# Fitting a minibinder to a Pseudomonadota redoxin

The site on this redoxin superfamily protein from Pseudomonadota poses a mixed chemical problem. Its loops put an exposed tryptophan and other nonpolar side chains beside both acidic and basic ones, so a binder has to cover greasy surface without stranding a charge.

Target sequence: MIARILTRFGIFLTLTAAFTVYAEDINKPLPACVLSTLNGGQTYDLQQFKGKVVYVDFWASWCGSCAKSFPYLNVLNDTYKDKGLQIIGINVDENVDDAKAFIESHPAQFSVAADASKQCATGFGVEAMPSTFLIDKKGIIRYVHLGFRAGETQDLEDKVAQLLAE

Starting minibinder, 67 residues: MLYTFKSDQDAIDHVERALDRGEPLSYREKIEFMQQGHTILRDVDDLSEETREQIRDLIARLRARPQ

Here is the predicted structure of the unmutated complex.
Amino acid sequence: MIARILTRFGIFLTLTAAFTVYAEDINKPLPACVLSTLNGGQTYDLQQFKGKVVYVDFWASWCGSCAKSFPYLNVLNDTYKDKGLQIIGINVDENVDDAKAFIESHPAQFSVAADASKQCATGFGVEAMPSTFLIDKKGIIRYVHLGFRAGETQDLEDKVAQLLAE
Amino acid sequence: MLYTFKSDQDAIDHVERALDRGEPLSYREKIEFMQQGHTILRDVDDLSEETREQIRDLIARLRARPQ
């Protein structure tokens, strides 16, 4: 109640300022995101995958929940890679050797890329580790999922299937 | 939950001190704080409005800081 009155003095918009920011974080074009391989040789822009559903997973070697997500991502990749899904695990470690050691311990069957500068993670607005962004075939961010819990995997798969069917 | 911080209050004090003094924060510290801050704001029902605003302010300041 008081928040409605105060919107004319301080907030300027509405009590929905948080909703507005959240709504602007989804249904928007994916940001510029130039990635490299972990070996540092090739660079590419995430936009090259327009035409596919893109599952972006931001991860770090210091992230315990990231280790737990990788078996799920491997299964998801195996199930949908030939149905138009592209999974990309984007690493944010400052030292690439930490990322390589992590991958050695937790093998990825999906594409892995480096964002050592954090340019891509900043453009997406990453505020948790891991962070998941589901991007439709037109390059539009449709869903954001923070963290990883095993009980949430069915919802993520359902969203992937929905986007693939569009 | 907090790999770098001993407690939620320690995280608040550390991040606020670093932001106020212009001291470096690692990317890990930034992300761990923002993640924990979102969890507290979502899940802690009896959190004072003062502490809620402090956490929101610190998250906003971290967003404005490059890297």
């Amino acid at each position: 109640m008081i928040a409605r009155i105060l919107t004319r003095f301080g907030i300027f918009l509405t009590l929905t300022a948080a909703f507005t920011v959240y709504a602007e974080d989804i249904n928007k074009p994916l940001p510029a995101c130039v990635l490299s391989t972990l070996n540092g040789g090739q660079t590419y822009d995430l936009q090259q995958f327009k035409g596919k559903v893109v599952y972006v997973d931001f991860w770090a070697s210091w992230c315990g929940s990231c280790a737990k997500s990788f078996p799920y991502l491997n299964v998801l990749n195996d199930t949908y890679k030939d149905k138009g899904l592209q999974i990309i695990g984007i690493n944010v470690d400052e030292n690439v050797d930490d990322a390589k050691a992590f991958i050695e311990s937790h093998p990825a069957q999906f594409s892995v890329a480096a964002d050592a500068s954090k340019q891509c993670a900043t453009g997406f607005g990453v505020e948790a580790m891991p962070s998941t962004f589901l991007i439709d075939k037109k390059g539009i961010i449709r869903y954001v999922h923070l963290g990883f819990r095993a009980g949430e995997t069915q919802d993520l798969e359902d969203k992937v299937a929905q986007l693939l069917a569009e | 939950m907090l790999y770098t911080f001993k407690s939620d209050q320690d995280a608040i004090d550390h991040v606020e001190r670093a932001l106020d003094r212009g001291e470096p924060l690692s990317y890990r510290e930034k992300i761990e704080f923002m993640q924990q801050g979102h969890t507290i704001l979502r899940d802690v029902d009896d959190l004072s409005e003062e502490t809620r605003e402090q956490i929101r302010d610190l998250i906003a300041r971290l967003r404005a800081r490059p890297q």

The structures and binding effects described here may look reasonable, but all are computed and none is measured.

Most contacts come from the binder's second helix. At one end, its Tyr27, Arg28 and Ile31 meet a patch around the target's Trp62. In the middle, its Met34, Gln35 and His38 engage the target's Glu127 loop, joined by Arg63 from the third helix. Further along, its Arg42 lies near the target's Arg149. Each variant is built on and compared with the incumbent, the leading design at that point. All substitutions are in the binder.

## The second helix and the Trp62 patch

I31V + R42W scores far below the incumbent, and no reliable complex is predicted. Ile31 had nestled against the target's Trp62 and its stretch from Val126 to Met129. Valine is a carbon shorter and may underfill that space, though the bulky tryptophan replacing Arg42 could also be responsible.

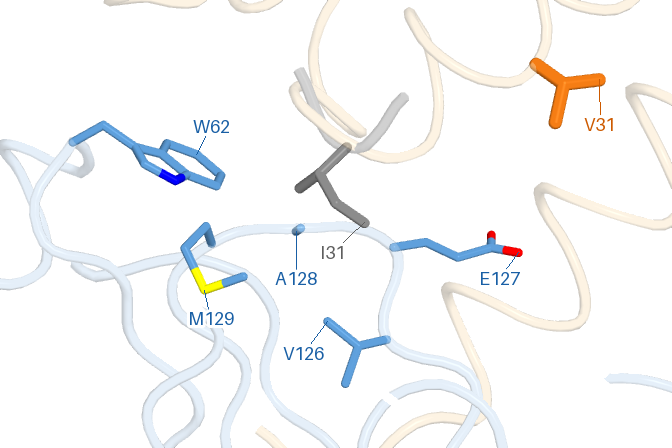
I31V overlaid on the earlier pose near target Trp62 and Val126 to Met129, with the old side chain gray, the new one orange and target residues blue. The close-ups each come from a single predicted structure, whose polar contacts are dashed; the text goes by what most predictions agree on, which may be fewer bonds.

Y27S + R28K + Q35K + I59L also lands far below, without a dependable binding mode. Serine gives up the ring that lay against the target's Val92 and Lys118, while lysines replace Arg28, which rested on Trp62, and Gln35, which hydrogen-bonded to the Met129 backbone. Ile59 only grazed the target. Any of these losses could contribute.

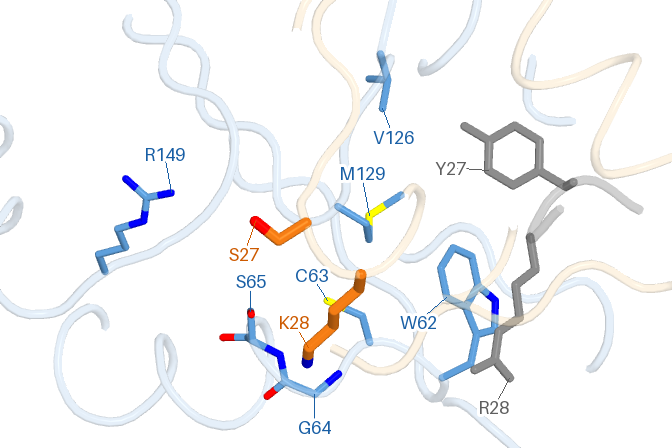
Y27S + R28K overlaid on the earlier pose near target Trp62, Val126 and Met129.

With Y3F + Y27R + H38T + R63L, the design scores far below the incumbent and its placement is uncertain. Position 3 is outside the interface, but the other substitutions remove the Tyr27 ring and the side chains that gave the target's Glu127 a hydrogen bond and a salt bridge.

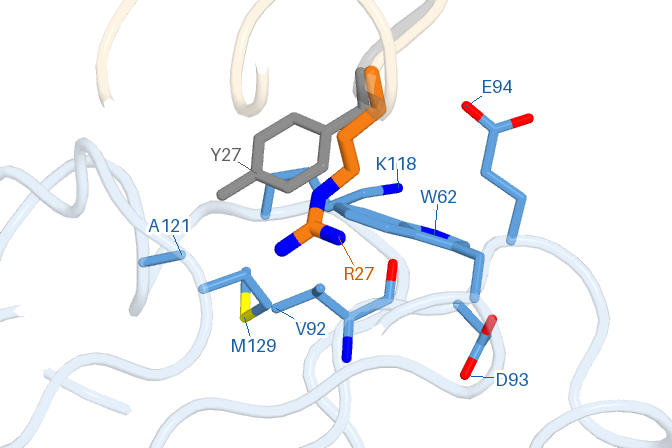
Y27R overlaid on the earlier pose near target Trp62, Val92 and Lys118.

Y3M + Y27W + E32R + I59V falls far below too, again with no trustworthy complex. Tryptophan keeps position 27 aromatic but may be too large, and Arg32 reverses a charge at the edge of the target's Trp62. The effects cannot be separated.

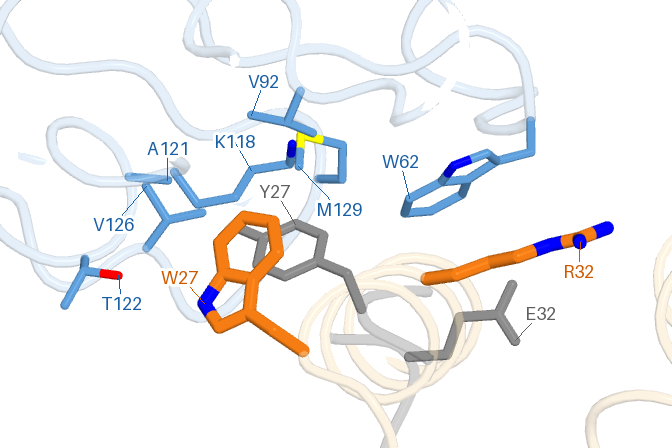
Y27W + E32R near target Trp62, Val92 and Lys118.

## The Glu127 loop and the Arg149 edge

R21Q + M34I + I40M + A60Y scores about level with the incumbent and is not kept. Only position 34 touches the target, and isoleucine leans on Glu127 as methionine did, suggesting that either nonpolar side chain can serve. The binder shifts, losing Ile31's contact with the target's Val126 and Gln35's backbone hydrogen bond to Glu127.

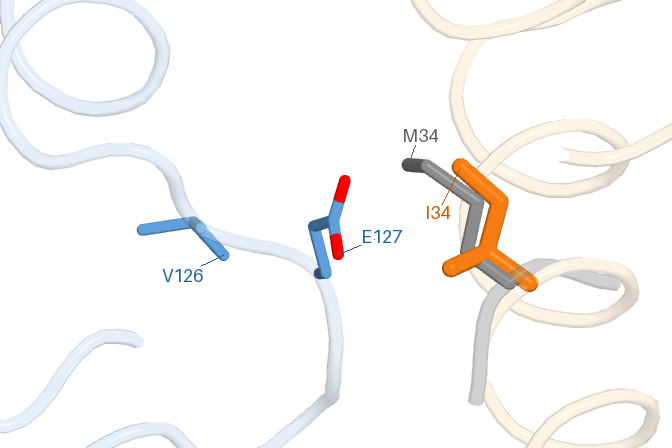
M34I beside target Val126 and Glu127.

T39D + P66V scores above the incumbent and replaces it. Thr39 had no lasting contact, whereas Asp39 forms a salt bridge with the target's Arg149. In the shifted pose, the binder's His38 reaches Leu146 and its Arg42 lies against Tyr22 and Arg149, while Arg63 keeps its salt bridge to Glu127 but packs less closely. Position 66 makes no stable contact, so the new charge pair is the likelier cause, though it is not tested alone.

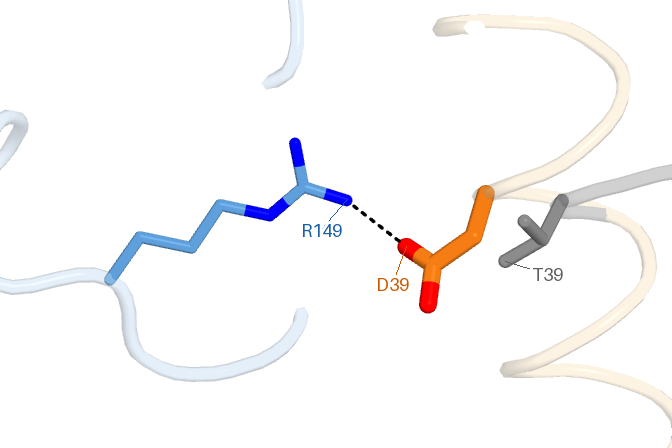
T39D beside target Arg149.

H38R, on its own, comes in below the new incumbent. Histidine had hydrogen-bonded to the target's Glu127 and touched Leu146. Arginine gains a salt bridge and a backbone hydrogen bond with Glu127, but leaves Leu146. The Gln35 backbone bond, the Asp39 salt bridge and Arg42's contact with Tyr22 also disappear. The longer side chain seems to buy a local attraction at the expense of the helix's overall seating.

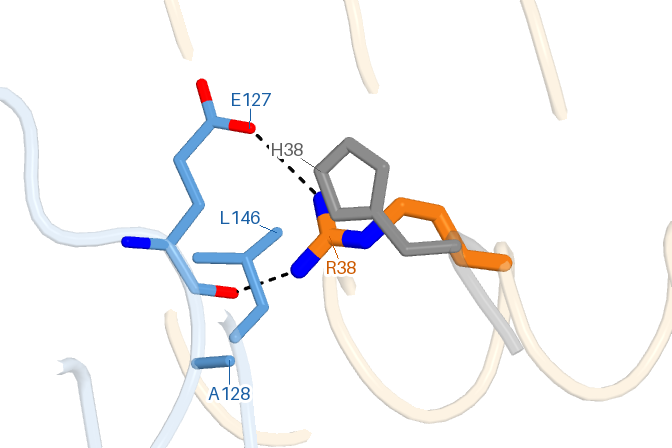
H38R near target Glu127, Ala128 and Leu146.

Y27R + I31V + Q35R + Q67A scores far below, and the prediction cannot place the binder with confidence. It alters both nonpolar contacts at the Trp62 end, puts a long cation where Gln35 met the target's backbone, and trims Gln67, which in the incumbent touches the target's Thr122. No single culprit can be named.

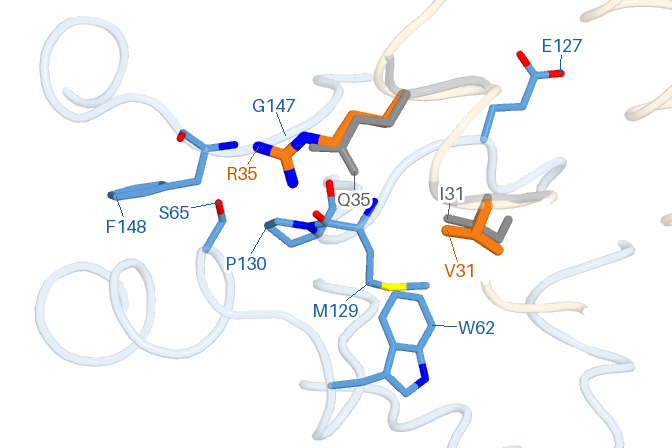
Q35R + I31V overlaid on the earlier pose near target Trp62, Glu127 and Met129.

For R42M + R63E the result is far below the incumbent, with no credible pose. Despite its like-charged neighbor Arg149, the binder's Arg42 had been pairing with the target's Glu152, which methionine cannot do. Glu63, meanwhile, puts an acid where arginine had paired with Glu127.

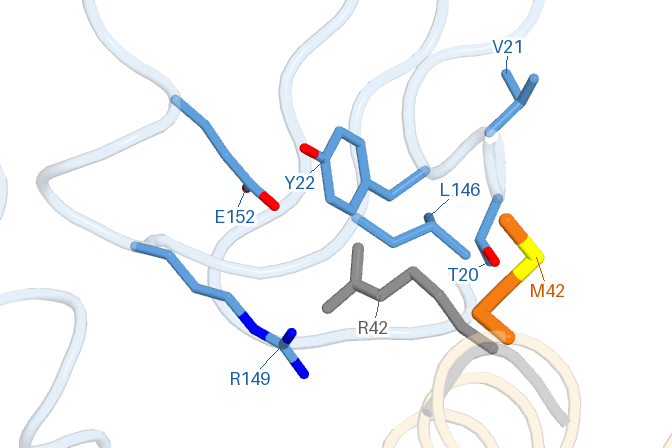
R42M overlaid on the earlier pose near target Tyr22, Arg149 and Glu152.

I31S + M34K likewise scores far below and yields no convincing complex. Both substitutions make a nonpolar contact polar, and serine is probably too small to cover the space between the target's Trp62 and Met129.

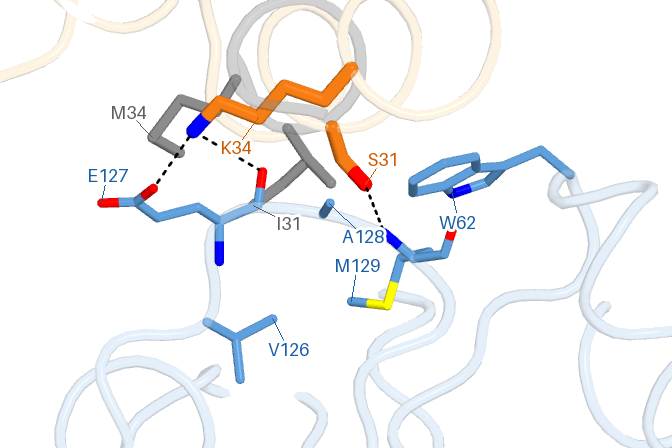
I31S + M34K near target Trp62 and Val126 to Met129.

M34K + Q67A ends up far below the incumbent as well, though here a complex can be modelled. Lys34 keeps methionine's contact with the target's Glu127 and adds a salt bridge, while Ala67 lets go of Thr122. The Gln35 backbone bond, His38's contact with Leu146 and the Asp39 salt bridge are all lost. This resembles H38R, hinting that an extra cation at Glu127 unsettles the neighboring contacts, although Q67A may share the blame.

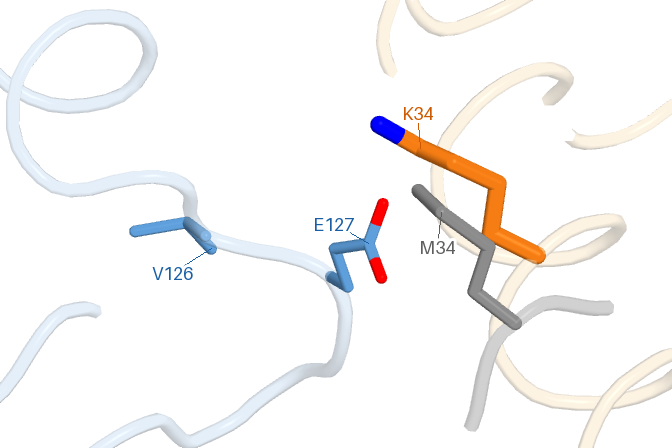
M34K beside target Val126 and Glu127.

## The second helix and its supporting scaffold

D45P scores above the incumbent and is carried forward. Position 45 lies in the loop after the second helix, and neither residue there engages the target. The binder's Arg42 even loses its salt bridge with Glu152, so the contacts do not explain the gain. Proline may stiffen the loop.

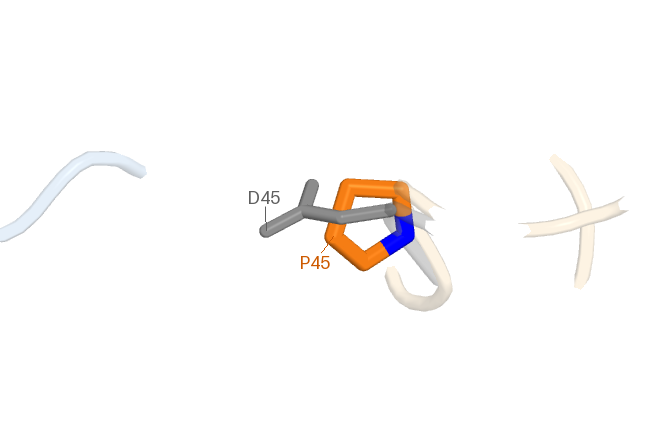
D45P, with no target residue near enough to draw.

Y27M + D39L drops far below, and the binder adopts a different pose. Methionine still reaches the target's Val92 and Lys118, but not Trp62, which Tyr27 also touches in the incumbent. Leu39 forfeits the Arg149 salt bridge and only brushes the target's Val21. Loosening both ends of the helix plausibly lets it move.

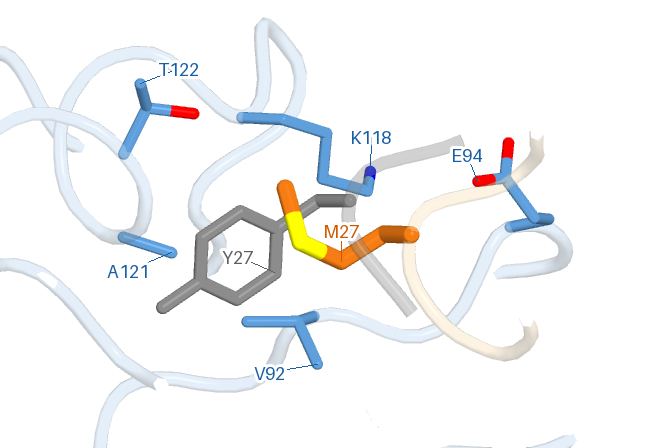
Y27M near target Val92, Lys118 and Thr122, with the old binder overlaid on the new pose.

A18R + G37L + V44T + V66A scores above the incumbent and takes over. None of the new side chains holds a contact with the target, and Val66 had only skimmed Thr122, yet the binder's Arg42 regains its salt bridge with Glu152. Leucine favors a helix far more than glycine does, so G37L may steady the binding helix, but the credit belongs to the set.

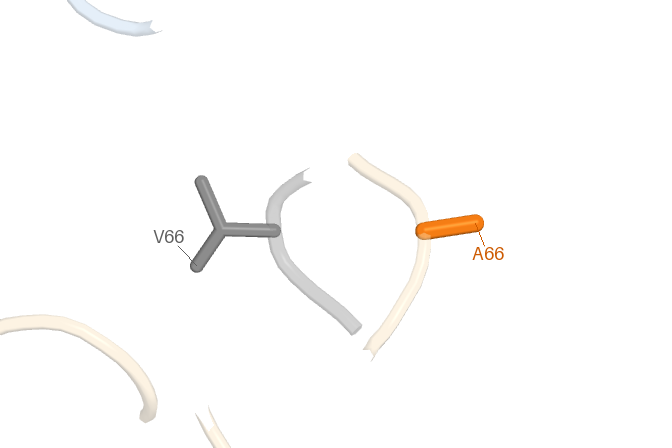
V66A, with the old binder overlaid on the new pose and no target residue near enough to draw.

## The outer contacts and the third helix

R28Q + E32K + R42A + D43E scores far below the incumbent. Positions 28 and 32 stay against the target's Trp62, and Gln28 adds hydrogen bonds to it and to the Val92 backbone. However, Ala42 abandons arginine's contacts with Tyr22, Arg149, Glu152 and the Leu146 backbone, and Glu43 lacks the salt bridge that Asp43 makes with Arg149 in the incumbent. The binder's Tyr27, Ile31 and His38 each lose some packing too. The new hydrogen bonds apparently cannot compensate.

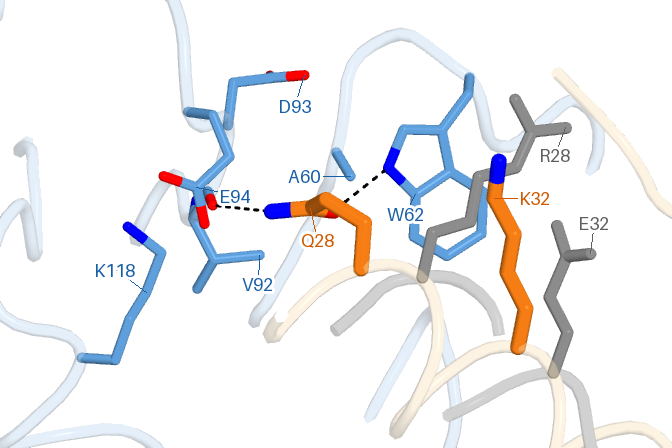
R28Q + E32K near target Trp62, Val92 and Glu94.

Y27R alone puts the design far below the incumbent. Tyrosine had lain against the target's Trp62, Val92 and Lys118, whereas arginine offers only a hydrogen bond to the Val92 backbone. The binder's Ile31 comes away from Trp62 and Glu127, and even the distant Asp39 salt bridge breaks. The ring therefore seems to seat the whole helix, and this substitution may have contributed to the earlier losses that included it.

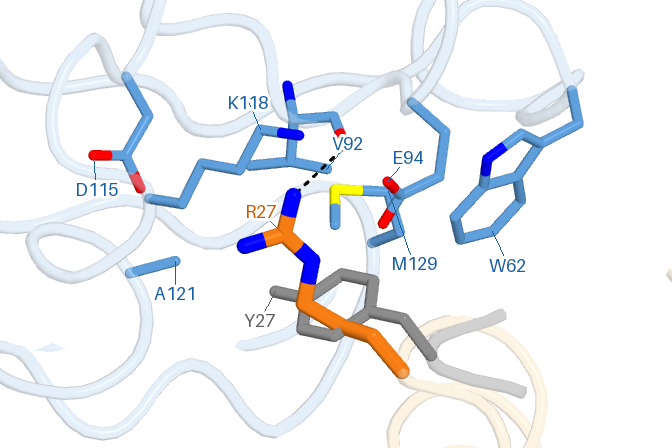
Y27R near target Trp62, Val92 and Lys118.

R63E + Q67E scores below the incumbent. Glu63 turns a salt bridge with the target's Glu127 into a meeting of like charges, and Glu67 trades a faint contact with Thr122 for a place near the acidic Glu94. Repulsion is the natural reading. The drop is milder than with R42M + R63E, which points toward Arg42 in that pair, although the backgrounds differ.

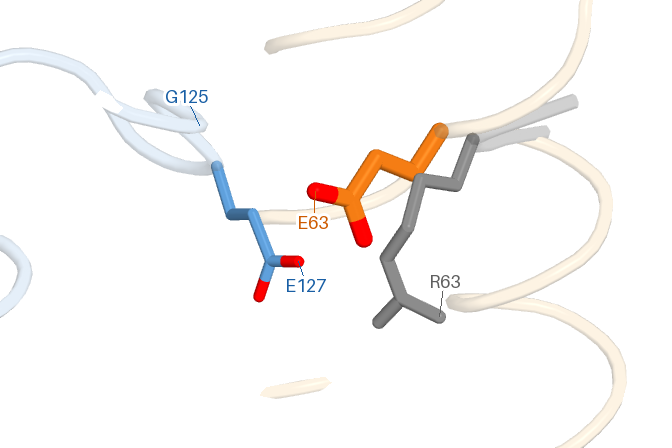
R63E near target Gly125 and Glu127.

R28Y + R42E + D43E + R63M finishes far below, with no well-defined complex. It replaces an arginine resting on the target's Trp62, removes the cations paired with Glu152 and Glu127, and lengthens an acid paired with Arg149. Glu42 might seem to suit Arg149, but it would also sit near Glu152.

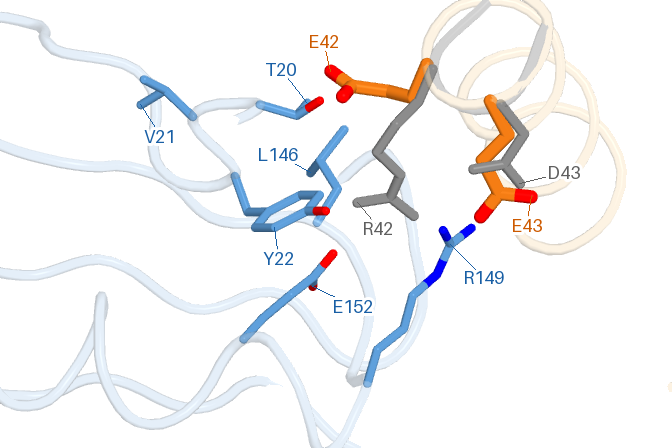
R42E + D43E overlaid on the earlier pose near target Tyr22, Arg149 and Glu152.

## What this target wants from a binder

The best design carries A18R + G37L + T39D + V44T + D45P + P66A. It scores far above the starting minibinder, and its interface is predicted with confidence.

Final sequence: MLYTFKSDQDAIDHVERRLDRGEPLSYREKIEFMQQLHDILRDTPDLSEETREQIRDLIARLRARAQ

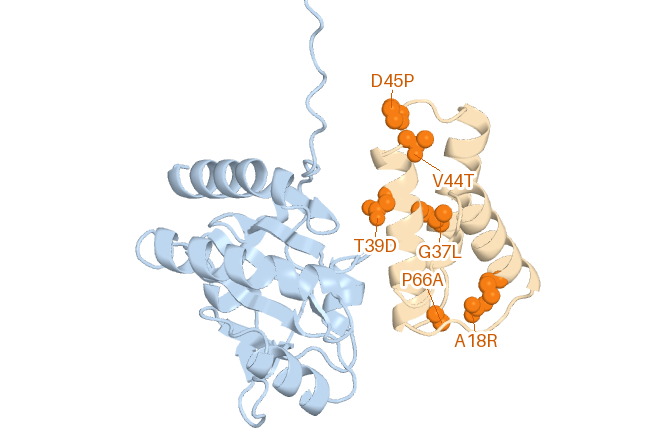
The whole final complex, with the target pale blue, the binder pale orange and the side chains that differ from the start as orange spheres.

The predictions favor a helix held at both ends. At the target's Trp62 patch, they favor tyrosine at binder position 27 and isoleucine at 31, flanked by Arg28 and Glu32. Along the Glu127 loop, they favor a nonpolar residue at 34, glutamine at 35 to hydrogen-bond with the target's backbone, compact histidine at 38, and arginine at 63 for the charge. At the far end, they favor aspartates at 39 and 43 facing the target's Arg149, with Arg42 reaching Tyr22, Leu146 and Glu152. Only the preferences at 27 and 38 among these rest on single substitutions.

The predictions argue against arginine at 27, smaller side chains at 31, extra cations crowding Glu127, acids at 63 and 67, and giving up Arg42. A new salt bridge can cost more than it brings if neighboring contacts break, while substitutions off the interface, such as proline at 45, can improve predicted binding without touching the target.